Nanobody variants against a DUF924 domain-containing protein

The target was a DUF924 domain-containing protein.

Target sequence: MTRDATANDTAALDPHAREVLDFWFGEPGSAEFGHARKIWFNGGAAFDDVLRARFGALHDAACEGACDHWAATPLGALALIVVLDQFSRNIHRGTPRAFAADKKALALARRIVSAGWDAQLPSGHHRAFAYLPFEHDEADESQREAVRLCAGIRDEAGCAGYHDFALRHAAVIARFGRFPHRNAILGRASTDEEAAFLRQPGSSF

Starting nanobody, numbered sequentially like the target: QLQLVESGGGLVQAGGSMRLSCAASRNIFFYRMGWHRQAPGKQRELVAKISGGDTDYADSVKGRFTISRDNTKNTVYLQMNSLKVEDTAVYYCAAIDWDGVFGYWGQGTQVTVSS

Structure prediction before any mutation:
Amino acid sequence: MTRDATANDTAALDPHAREVLDFWFGEPGSAEFGHARKIWFNGGAAFDDVLRARFGALHDAACEGACDHWAATPLGALALIVVLDQFSRNIHRGTPRAFAADKKALALARRIVSAGWDAQLPSGHHRAFAYLPFEHDEADESQREAVRLCAGIRDEAGCAGYHDFALRHAAVIARFGRFPHRNAILGRASTDEEAAFLRQPGSSF
Amino acid sequence: QLQLVESGGGLVQAGGSMRLSCAASRNIFFYRMGWHRQAPGKQRELVAKISGGDTDYADSVKGRFTISRDNTKNTVYLQMNSLKVEDTAVYYCAAIDWDGVFGYWGQGTQVTVSS
């Protein structure tokens, strides 16, 4: 479901927020806009270096509150979520900073959903990224919300996988109360059950 | 659950070629995929990975091995050329979700390179 409000949002958008959205989702009217992007799944060091070089200063500014005014619009809020939730994982991979902005991203996601702003986003993929902060939070309540929200987009073209992933993330939190793959990064001792679970392939494979 | 089944392993002479396949039971588009191997008495090591269209290889196989994927068939391939005796190992297909929260191993397929 595409709305004219996205064109109006775009016209009022901070230029840096526009740059983030164009990078992550493609420019409006381009072939990649509204479709799944291969860059979202890139876990390679070369891509992380490119993203760090291009957006590292912006990411630092966003974490310090300098981009909070982006959150006045649905697209601006989404751009800020992408910087805080996704770019943190690229820029700070393997360190606690990868997760440090998750609570801020979650607060933004809660505001987008409570205001009905997610319905104004251009595609199911845009909405999915607005919902990821719930999926990344180590609380059952957040996981239930992620599952509910991703169920709402599962019938949109190319979006069925988000609900499957939300269910699997929720199962990990239900089982352990936290994400075991973060234990070593955060200096948390793993239980024997978590250590057994961690024998699956890890994010650094 | 995502299930991964490797095939294509066997005996091959040094200098030869072999192609491994990994069939996935579900859509693999949102997964990072890779091949690992474990030689006798050694730890399992990453051989090749494909993530978002980008590929990466262990130094020991770079230029000789090629990973690829066919999302319409939910299959990942490892083309192995110029094989060496030291490539002898059990080769495992691996998948992880893009956040690294959960992942899956295949059962493995034996590759034996004879001189």
């Amino acid at each position: 479901m595409t709305r004219d409000a996205t064109a109006n949002d775009t016209a009022a958008l901070d230029p840096h927020a526009r740059e983030v959205l164009d990078f992550w989702f493609g420019e409006p009217g381009s072939a990649e806009f509204g479709h799944a992007r291969k860059i979202w799944f890139n876990g390679g060091a070369a891509f992380d270096d490119v993203l760090r070089a291009r957006f590292g200063a912006l990411h630092d500014a966003a974490c310090e509150g300098a981009c909070d005014h982006w959150a006045a619009t649905p697209l601006g809020a989404l751009a800020l979520i992408v910087v805080l939730d996704q770019f943190s994982r690229n820029i700070h991979r393997g360190t606690p900073r990868a997760f440090a902005a998750d609570k801020k991203a979650l607060a933004l996601a809660r505001r987008i959903v409570s205001a009905g702003w997610d319905a104004q986003l251009p595609s199911g993929h845009h909405r999915a990224f607005a919902y990821l902060p719930f999926e990344h939070d180590e609380a059952d309540e957040s996981q239930r919300e992620a599952v509910r929200l991703c169920a709402g987009i599962r019938d949109e073209a190319g979006c069925a996988g988000y609900h499957d992933f939300a269910l699997r993330h929720a199962a990990v939190i239900a089982r352990f109360g936290r994400f075991p793959h973060r234990n070593a990064i955060l200096g948390r001792a793993s239980t024997d059950e978590e250590a057994a679970f961690l024998r699956q392939p890890g994010s650094s494979f | 659950q995502l299930q991964l089944v490797e095939s294509g392993g066997g005996l091959v002479q040094a200098g030869g070629s072999m192609r491994l396949s990994c069939a996935a039971s579900r859509n693999i588009f949102f997964y990072r995929m890779g091949w690992h191997r474990q030689a006798p008495g050694k730890q399992r090591e990453l051989v090749a990975k494909i993530s978002g269209g980008d590929t990466d290889y262990a130094d020991s196989v770079k230029g000789r091995f090629t990973i690829s994927r066919d999302n319409t068939k939910n299959t990942v391939y490892l083309q192995m050329n110029s094989l060496k005796v030291e490539d002898t190992a059990v080769y495992y297909c691996a998948a992880i979700d893009w956040d690294g929260v959960f992942g899956y191993w295949g059962q493995g397929t034996q590759v034996t390179v004879s001189s």

All structures and binding effects were computed, and none was checked by experiment.

The first candidate, F to L at position 102 with G to S at position 103, was a far poorer predicted binder than the starting design, which remained the baseline. Binder F102 had rested against target F165, R168 and H169, while the backbone of G103 hydrogen-bonded to target Q200. The variant could not be placed reliably on the target, so neither edit could be singled out.

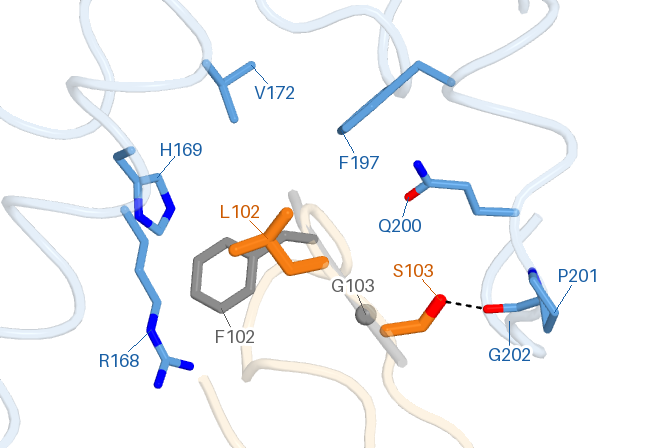
F to L at position 102 and G to S at position 103 near target R168 and Q200, with old side chains gray, new ones orange and target residues blue. Dashes in these pictures mark polar contacts in a single prediction; only those that persist from model to model count as bonds in the text.

Changing W to F at position 98 left the modelled interaction about as strong as before, and the edit was not kept. The tryptophan had occupied a hydrophobic patch formed by target F41, F129, L132 and Y162, whereas the smaller ring reached only target F41 and F165. Hydrogen bonds from binder G53 and D54 to the target's N42 to G44 loop also rearranged, possibly offsetting the lost packing.

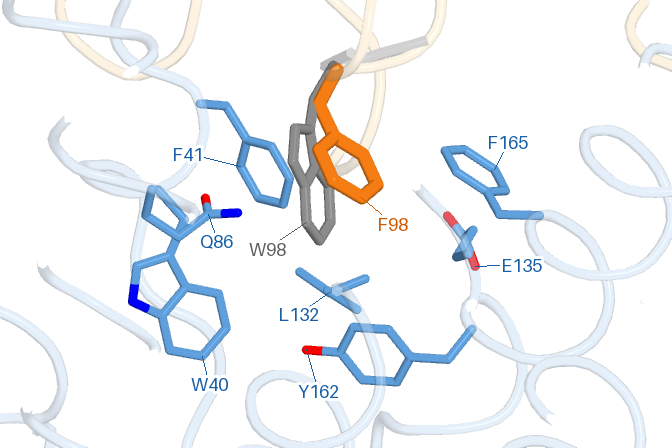
W to F at position 98 among target F41, L132, Y162 and F165.

S to G at position 51 with F to L at position 102 outperformed the baseline in silico and replaced it. Position 51 gave up its hydrogen bond to the backbone of target G43, but binder D54 now bonded to the backbone of target G43 and G44, and binder G53 to target N42. Glycine may have let CDR2 settle differently against this loop. The leucine retained target R168 and exchanged F165 and H169 for the nonpolar V172 and F197. Neither edit was isolated, although leucine's presence here cast suspicion on the serine at 103 in the first candidate.

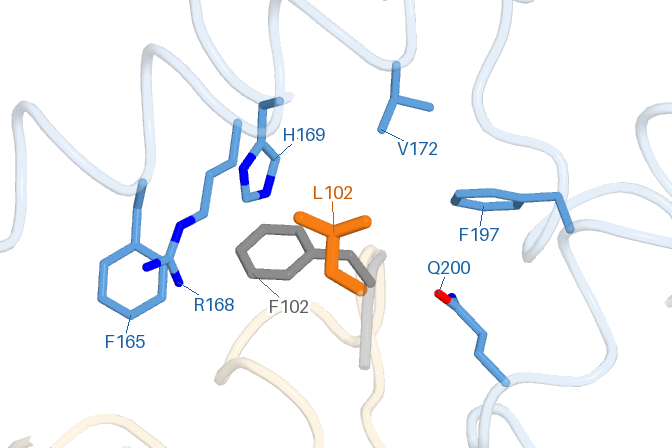
F to L at position 102 beside target R168, V172 and F197.

With F to M at position 30, the modelled interaction grew stronger, and the edit was carried forward. Methionine preserved the contacts with target F41, Y162 and F165 and added G161, suggesting that a flexible hydrophobic chain fitted this aromatic surface better than a rigid ring. Meanwhile, the hydrogen bond to target H169 passed from binder D99 to D97.

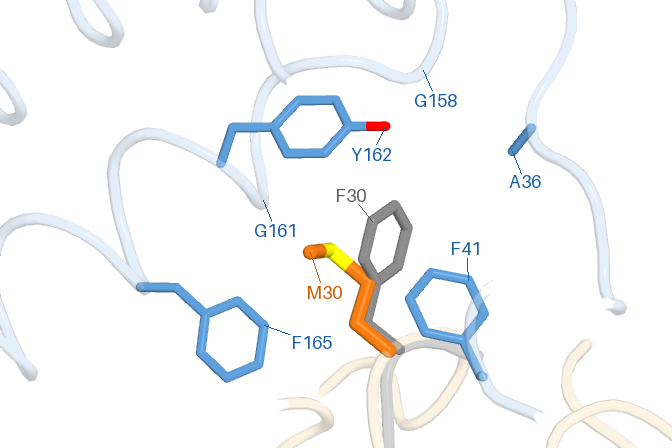
F to M at position 30 with target F41, G161, Y162 and F165.

A candidate combining G to L at position 53 with D to Y at position 97 underperformed in silico and was set aside. The leucine added contact with target K38, and the tyrosine still lay against target F165 but lacked the aspartate's hydrogen bond to H169. Binder D99 switched its bond from target H136 to H169, and binder W98 lost target F129. The bulky tyrosine may therefore have disturbed its CDR3 neighbors.

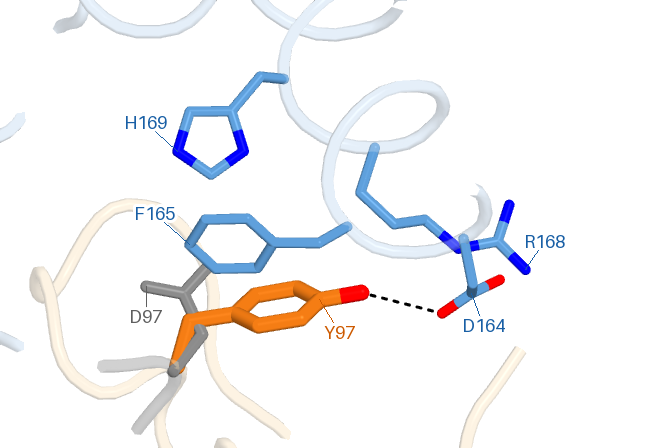
D to Y at position 97 near target F165, R168 and H169.

G to K at position 52 produced a much poorer predicted binder and was dropped. The glycine backbone had hydrogen-bonded to the backbone of target F41 and to target N42. No dependable complex emerged with lysine, plausibly because such a close approach of main chains left no room for a long side chain.

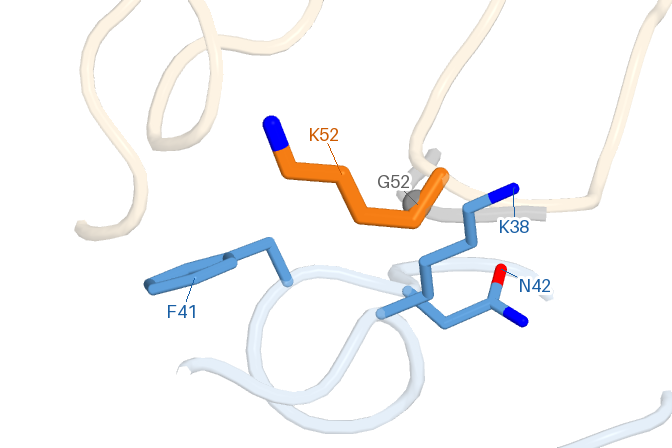
G to K at position 52 beside target K38, F41 and N42.

F to H at position 29 performed on a par with the baseline in silico and was not adopted. Phenylalanine had leaned on target A36 and F41, while histidine only grazed F41. That packing apparently contributed little.

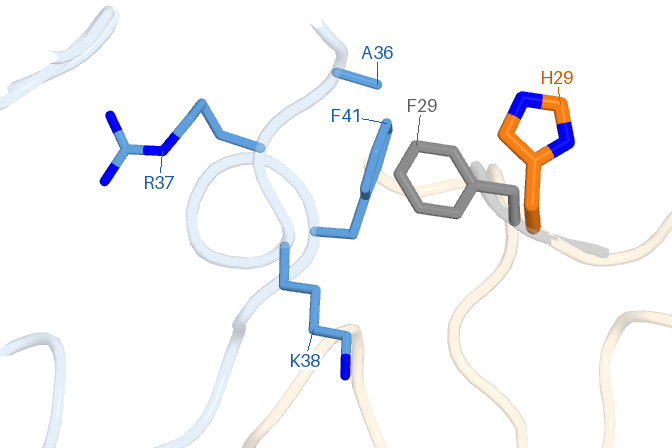
F to H at position 29 near target A36 and F41.

The next candidate joined G to K at position 52, A to F at position 95 and I to R at position 96, and it underperformed heavily in silico. Binder A95 had lightly touched target P201 and F205, and binder I96 had packed against target G202 and F205. The variant had no credible binding position and was discarded. Because the lysine alone had done likewise, the effect of added bulk and charge near target F205 could not be judged.

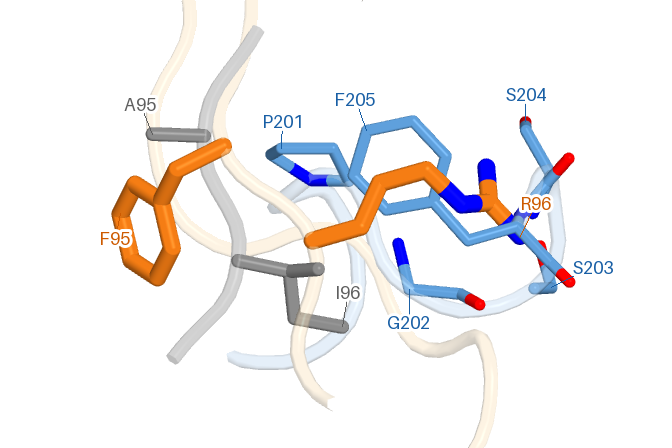
I to R at position 96 and A to F at position 95, overlaid on the baseline pose near target P201, G202 and F205.

The modelled interaction became far weaker with R to T at position 32 and L to H at position 102, so the baseline stood. Threonine removed a positive charge close to target R93, which might have seemed helpful, while histidine put a polar ring where leucine had met target R168, V172 and F197. Without a trustworthy structure, the loss could not be assigned to either edit.

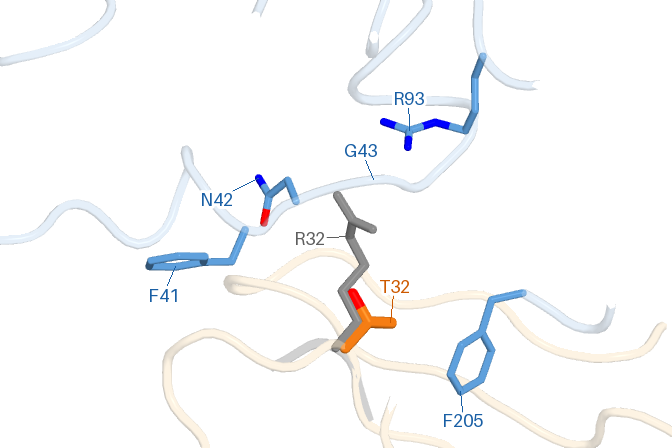
R to T at position 32, overlaid on the baseline pose near target F41, R93 and F205.

F to L at position 29 with D to G at position 99 gave a poorer predicted binder, which was not retained. Leucine barely reached target F41, much as the tolerated histidine had, making position 99 the likelier cause. Glycine there removed a negative charge near target E135, but also surrendered the hydrogen bond to target H136 and the packing against H136 and H169.

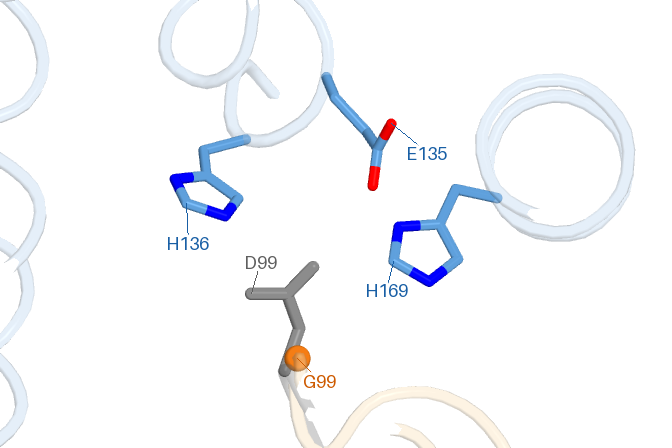
D to G at position 99 with target E135, H136 and H169.

Pairing G to F at position 51 with D to H at position 99 weakened the modelled interaction greatly, and both edits were dropped. No reliable arrangement was found. A phenyl ring may have crowded the place where glycine skimmed target F41 and N42, although replacing the aspartate that bonded to target H136 could also have mattered.

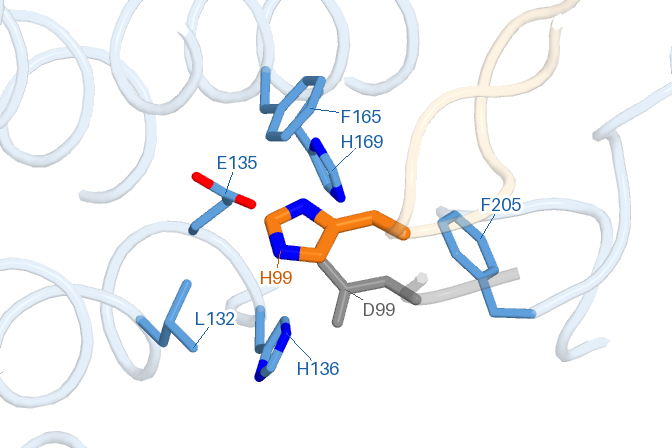
D to H at position 99 among target L132, E135, H136 and H169.

R to Q at position 32, G to R at position 51 and I to L at position 96 together made a far poorer predicted binder, leaving the baseline unchanged. The original residues had faced target R93, the F41 loop and F205, respectively, and their replacements could not be positioned with confidence. A large residue at 51 again accompanied a large loss, consistent with limited space there but not proof of it.

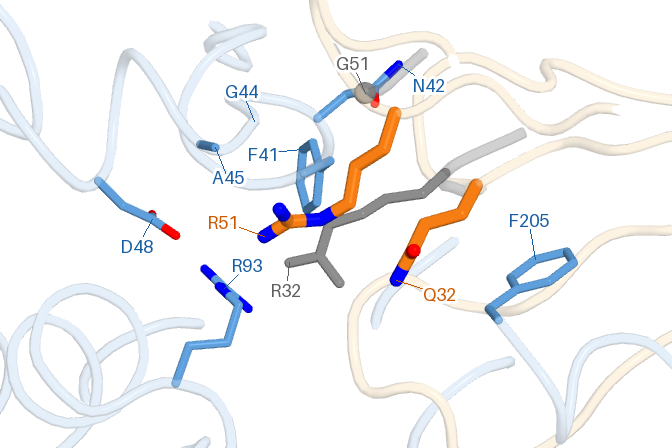
G to R at position 51 and R to Q at position 32 near target F41, N42 and R93.

A candidate with M to F at position 30 and G to S at position 103 underperformed by a wide margin in silico and was rejected. Restoring phenylalanine undid the earlier contact with target G161. Serine lost the backbone hydrogen bond to target Q200, as did binder V101, and binder A94 and I96 came away from target P201 and G202, respectively. Even a small side chain at 103 seemed to displace CDR3 from this target loop.

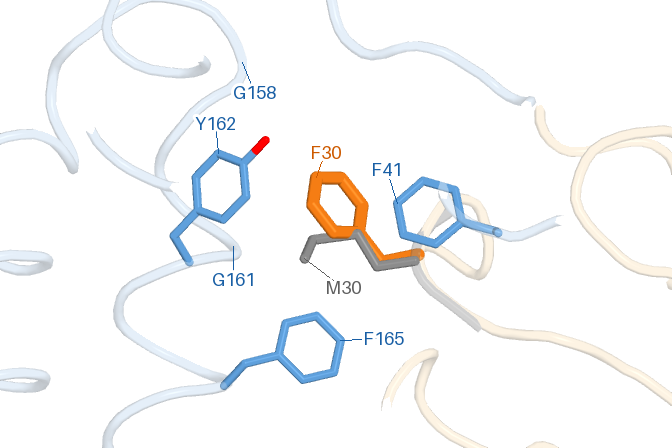
M to F at position 30 beside target F41, G161, Y162 and F165.

F to V at position 29 with G to I at position 103 made the modelled interaction much weaker and was not carried forward. Valine only brushed target F41, a loss tolerated earlier. Isoleucine forfeited the backbone bond to target Q200, and binder A94, I96 and V101 lost target P201, G202 and V172, respectively. The resemblance to the serine variant pointed to a need for glycine at 103.

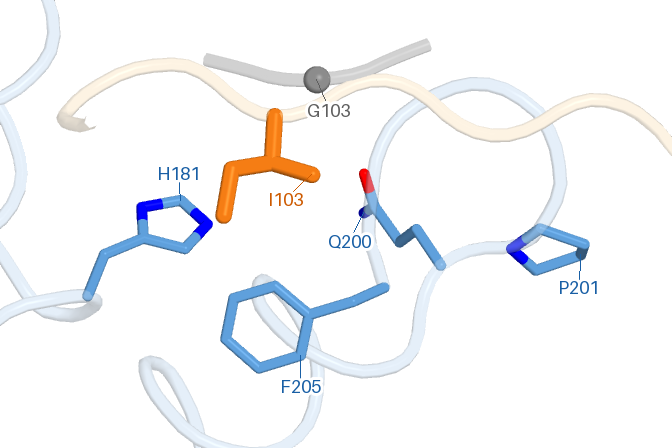
G to I at position 103 near target H181, Q200 and P201.

Combining R to T at position 32, D to V at position 56 and I to W at position 96 yielded a much poorer predicted binder, and the baseline held. Binder D56 had scarcely met target A45, so losing the arginine or placing a large ring against target G202 and F205 seemed more likely to matter. The modelled complex was too uncertain to distinguish these possibilities.

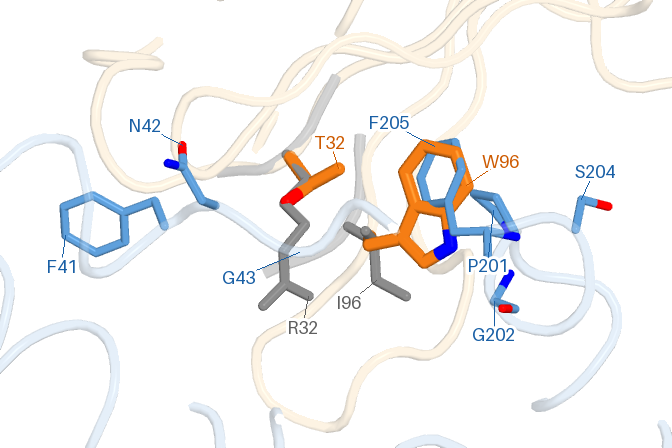
R to T at position 32 and I to W at position 96, overlaid on the baseline pose near target F41, G202 and F205.

D to F at position 56 with D to E at position 99 underperformed in silico and was set aside. Phenylalanine made no consistent contact with the target. Glutamate reproduced the aspartate's interactions with target H136 and H169, along with its proximity to the negatively charged target E135. The contacts did not explain the decline.

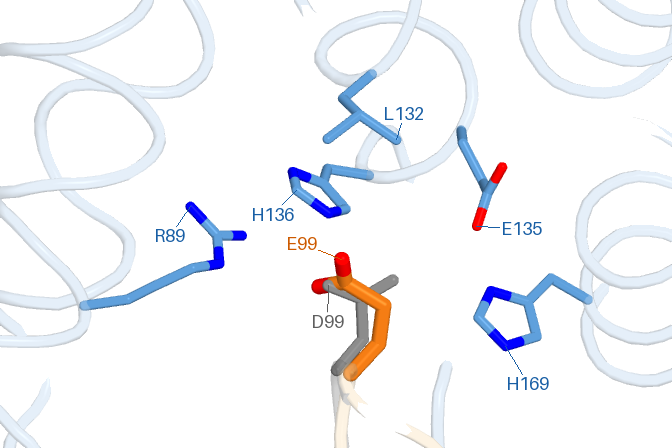
D to E at position 99 with target E135, H136 and H169.

With G to S at position 53, I to H at position 96 and D to W at position 97, the modelled interaction weakened sharply, and none of the edits was kept. Serine added a hydrogen bond to target N42, and histidine exchanged target G202 for S204 while retaining F205. Tryptophan spread over target G161, Y162, F165 and H169 but lacked the hydrogen bond to H169. Binder M30 lost target G161 and F165, suggesting that the new ring competed for a surface already covered.

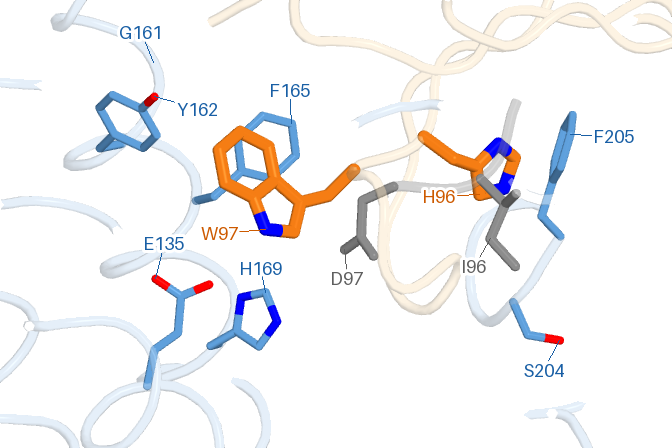
D to W at position 97 and I to H at position 96 near target G161, F165, H169 and F205.

G to D at position 53, D to I at position 54 and D to L at position 99 gave a better predicted binder, which became the baseline. Binder D53 kept the backbone bond to target N42, added a side-chain bond to it and contacted target K38. Binder I54 traded hydrogen bonds with target G43 and G44 for packing against target F47. Binder L99 gave up the bond to target H136 but lay against target L132, E135 and H169 without a like charge. Binder W98 and L102 also gained target F165 and H169, respectively. Relieving repulsion while keeping position 99 filled was a plausible benefit, though it could not be separated from the CDR2 edits.

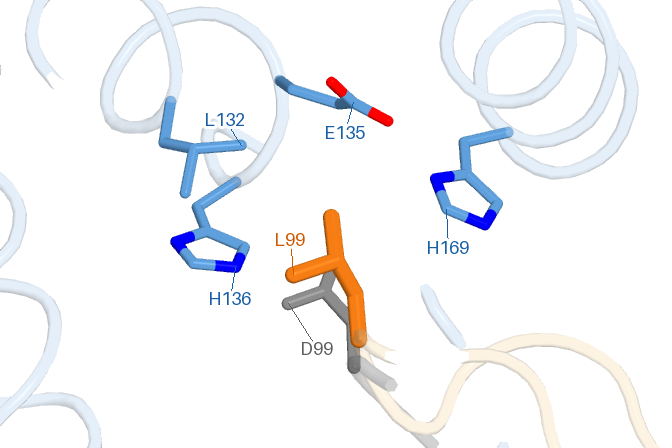
D to L at position 99 among target L132, E135, H136 and H169.

That candidate was the best overall and a far better predicted binder than the start. It carried M30, G51, D53, I54, L99 and L102.

Final sequence: QLQLVESGGGLVQAGGSMRLSCAASRNIFMYRMGWHRQAPGKQRELVAKIGGDITDYADSVKGRFTISRDNTKNTVYLQMNSLKVEDTAVYYCAAIDWLGVLGYWGQGTQVTVSS

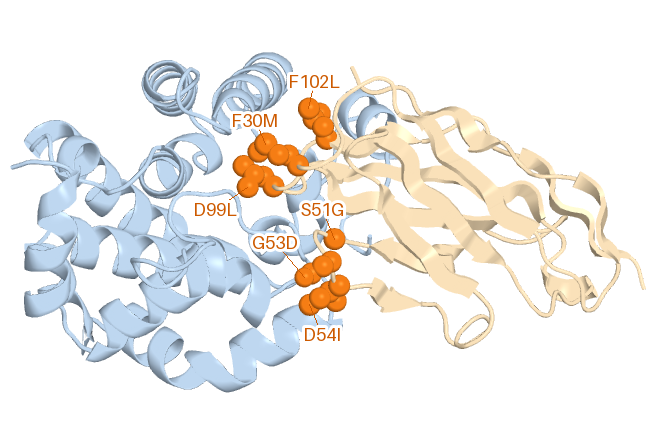
The whole final complex, with the target pale blue, the binder pale orange and side chains that differ from the start as orange spheres.

The predictions favored a binder that covered the target's helices with fitted hydrophobic side chains. Flexible M30 and aromatic W98 shared the surface around target F41, Y162 and F165, although phenylalanine served about equally at 98. Binder V101 and L102 covered the region around target V172, and binder D97 supplied a hydrogen bond to target H169. At 99, beside target E135, the best design had an uncharged leucine, whereas glycine, histidine and glutamate appeared only in poorer combinations.

Against the target's loops, the models favored close backbone contact, with binder G51 and G52 beside target F41 and N42, and binder G103 at target Q200. Polar D53 and hydrophobic I54 extended the CDR2 contact, while binder R32 and I96 met target F205, and position 29 appeared less demanding. The changes to avoid were lysine at 52 and, on the less direct evidence of combined edits, bulk at 51, a side chain at 103, large aromatics at 97 and replacement of binder R32 or I96.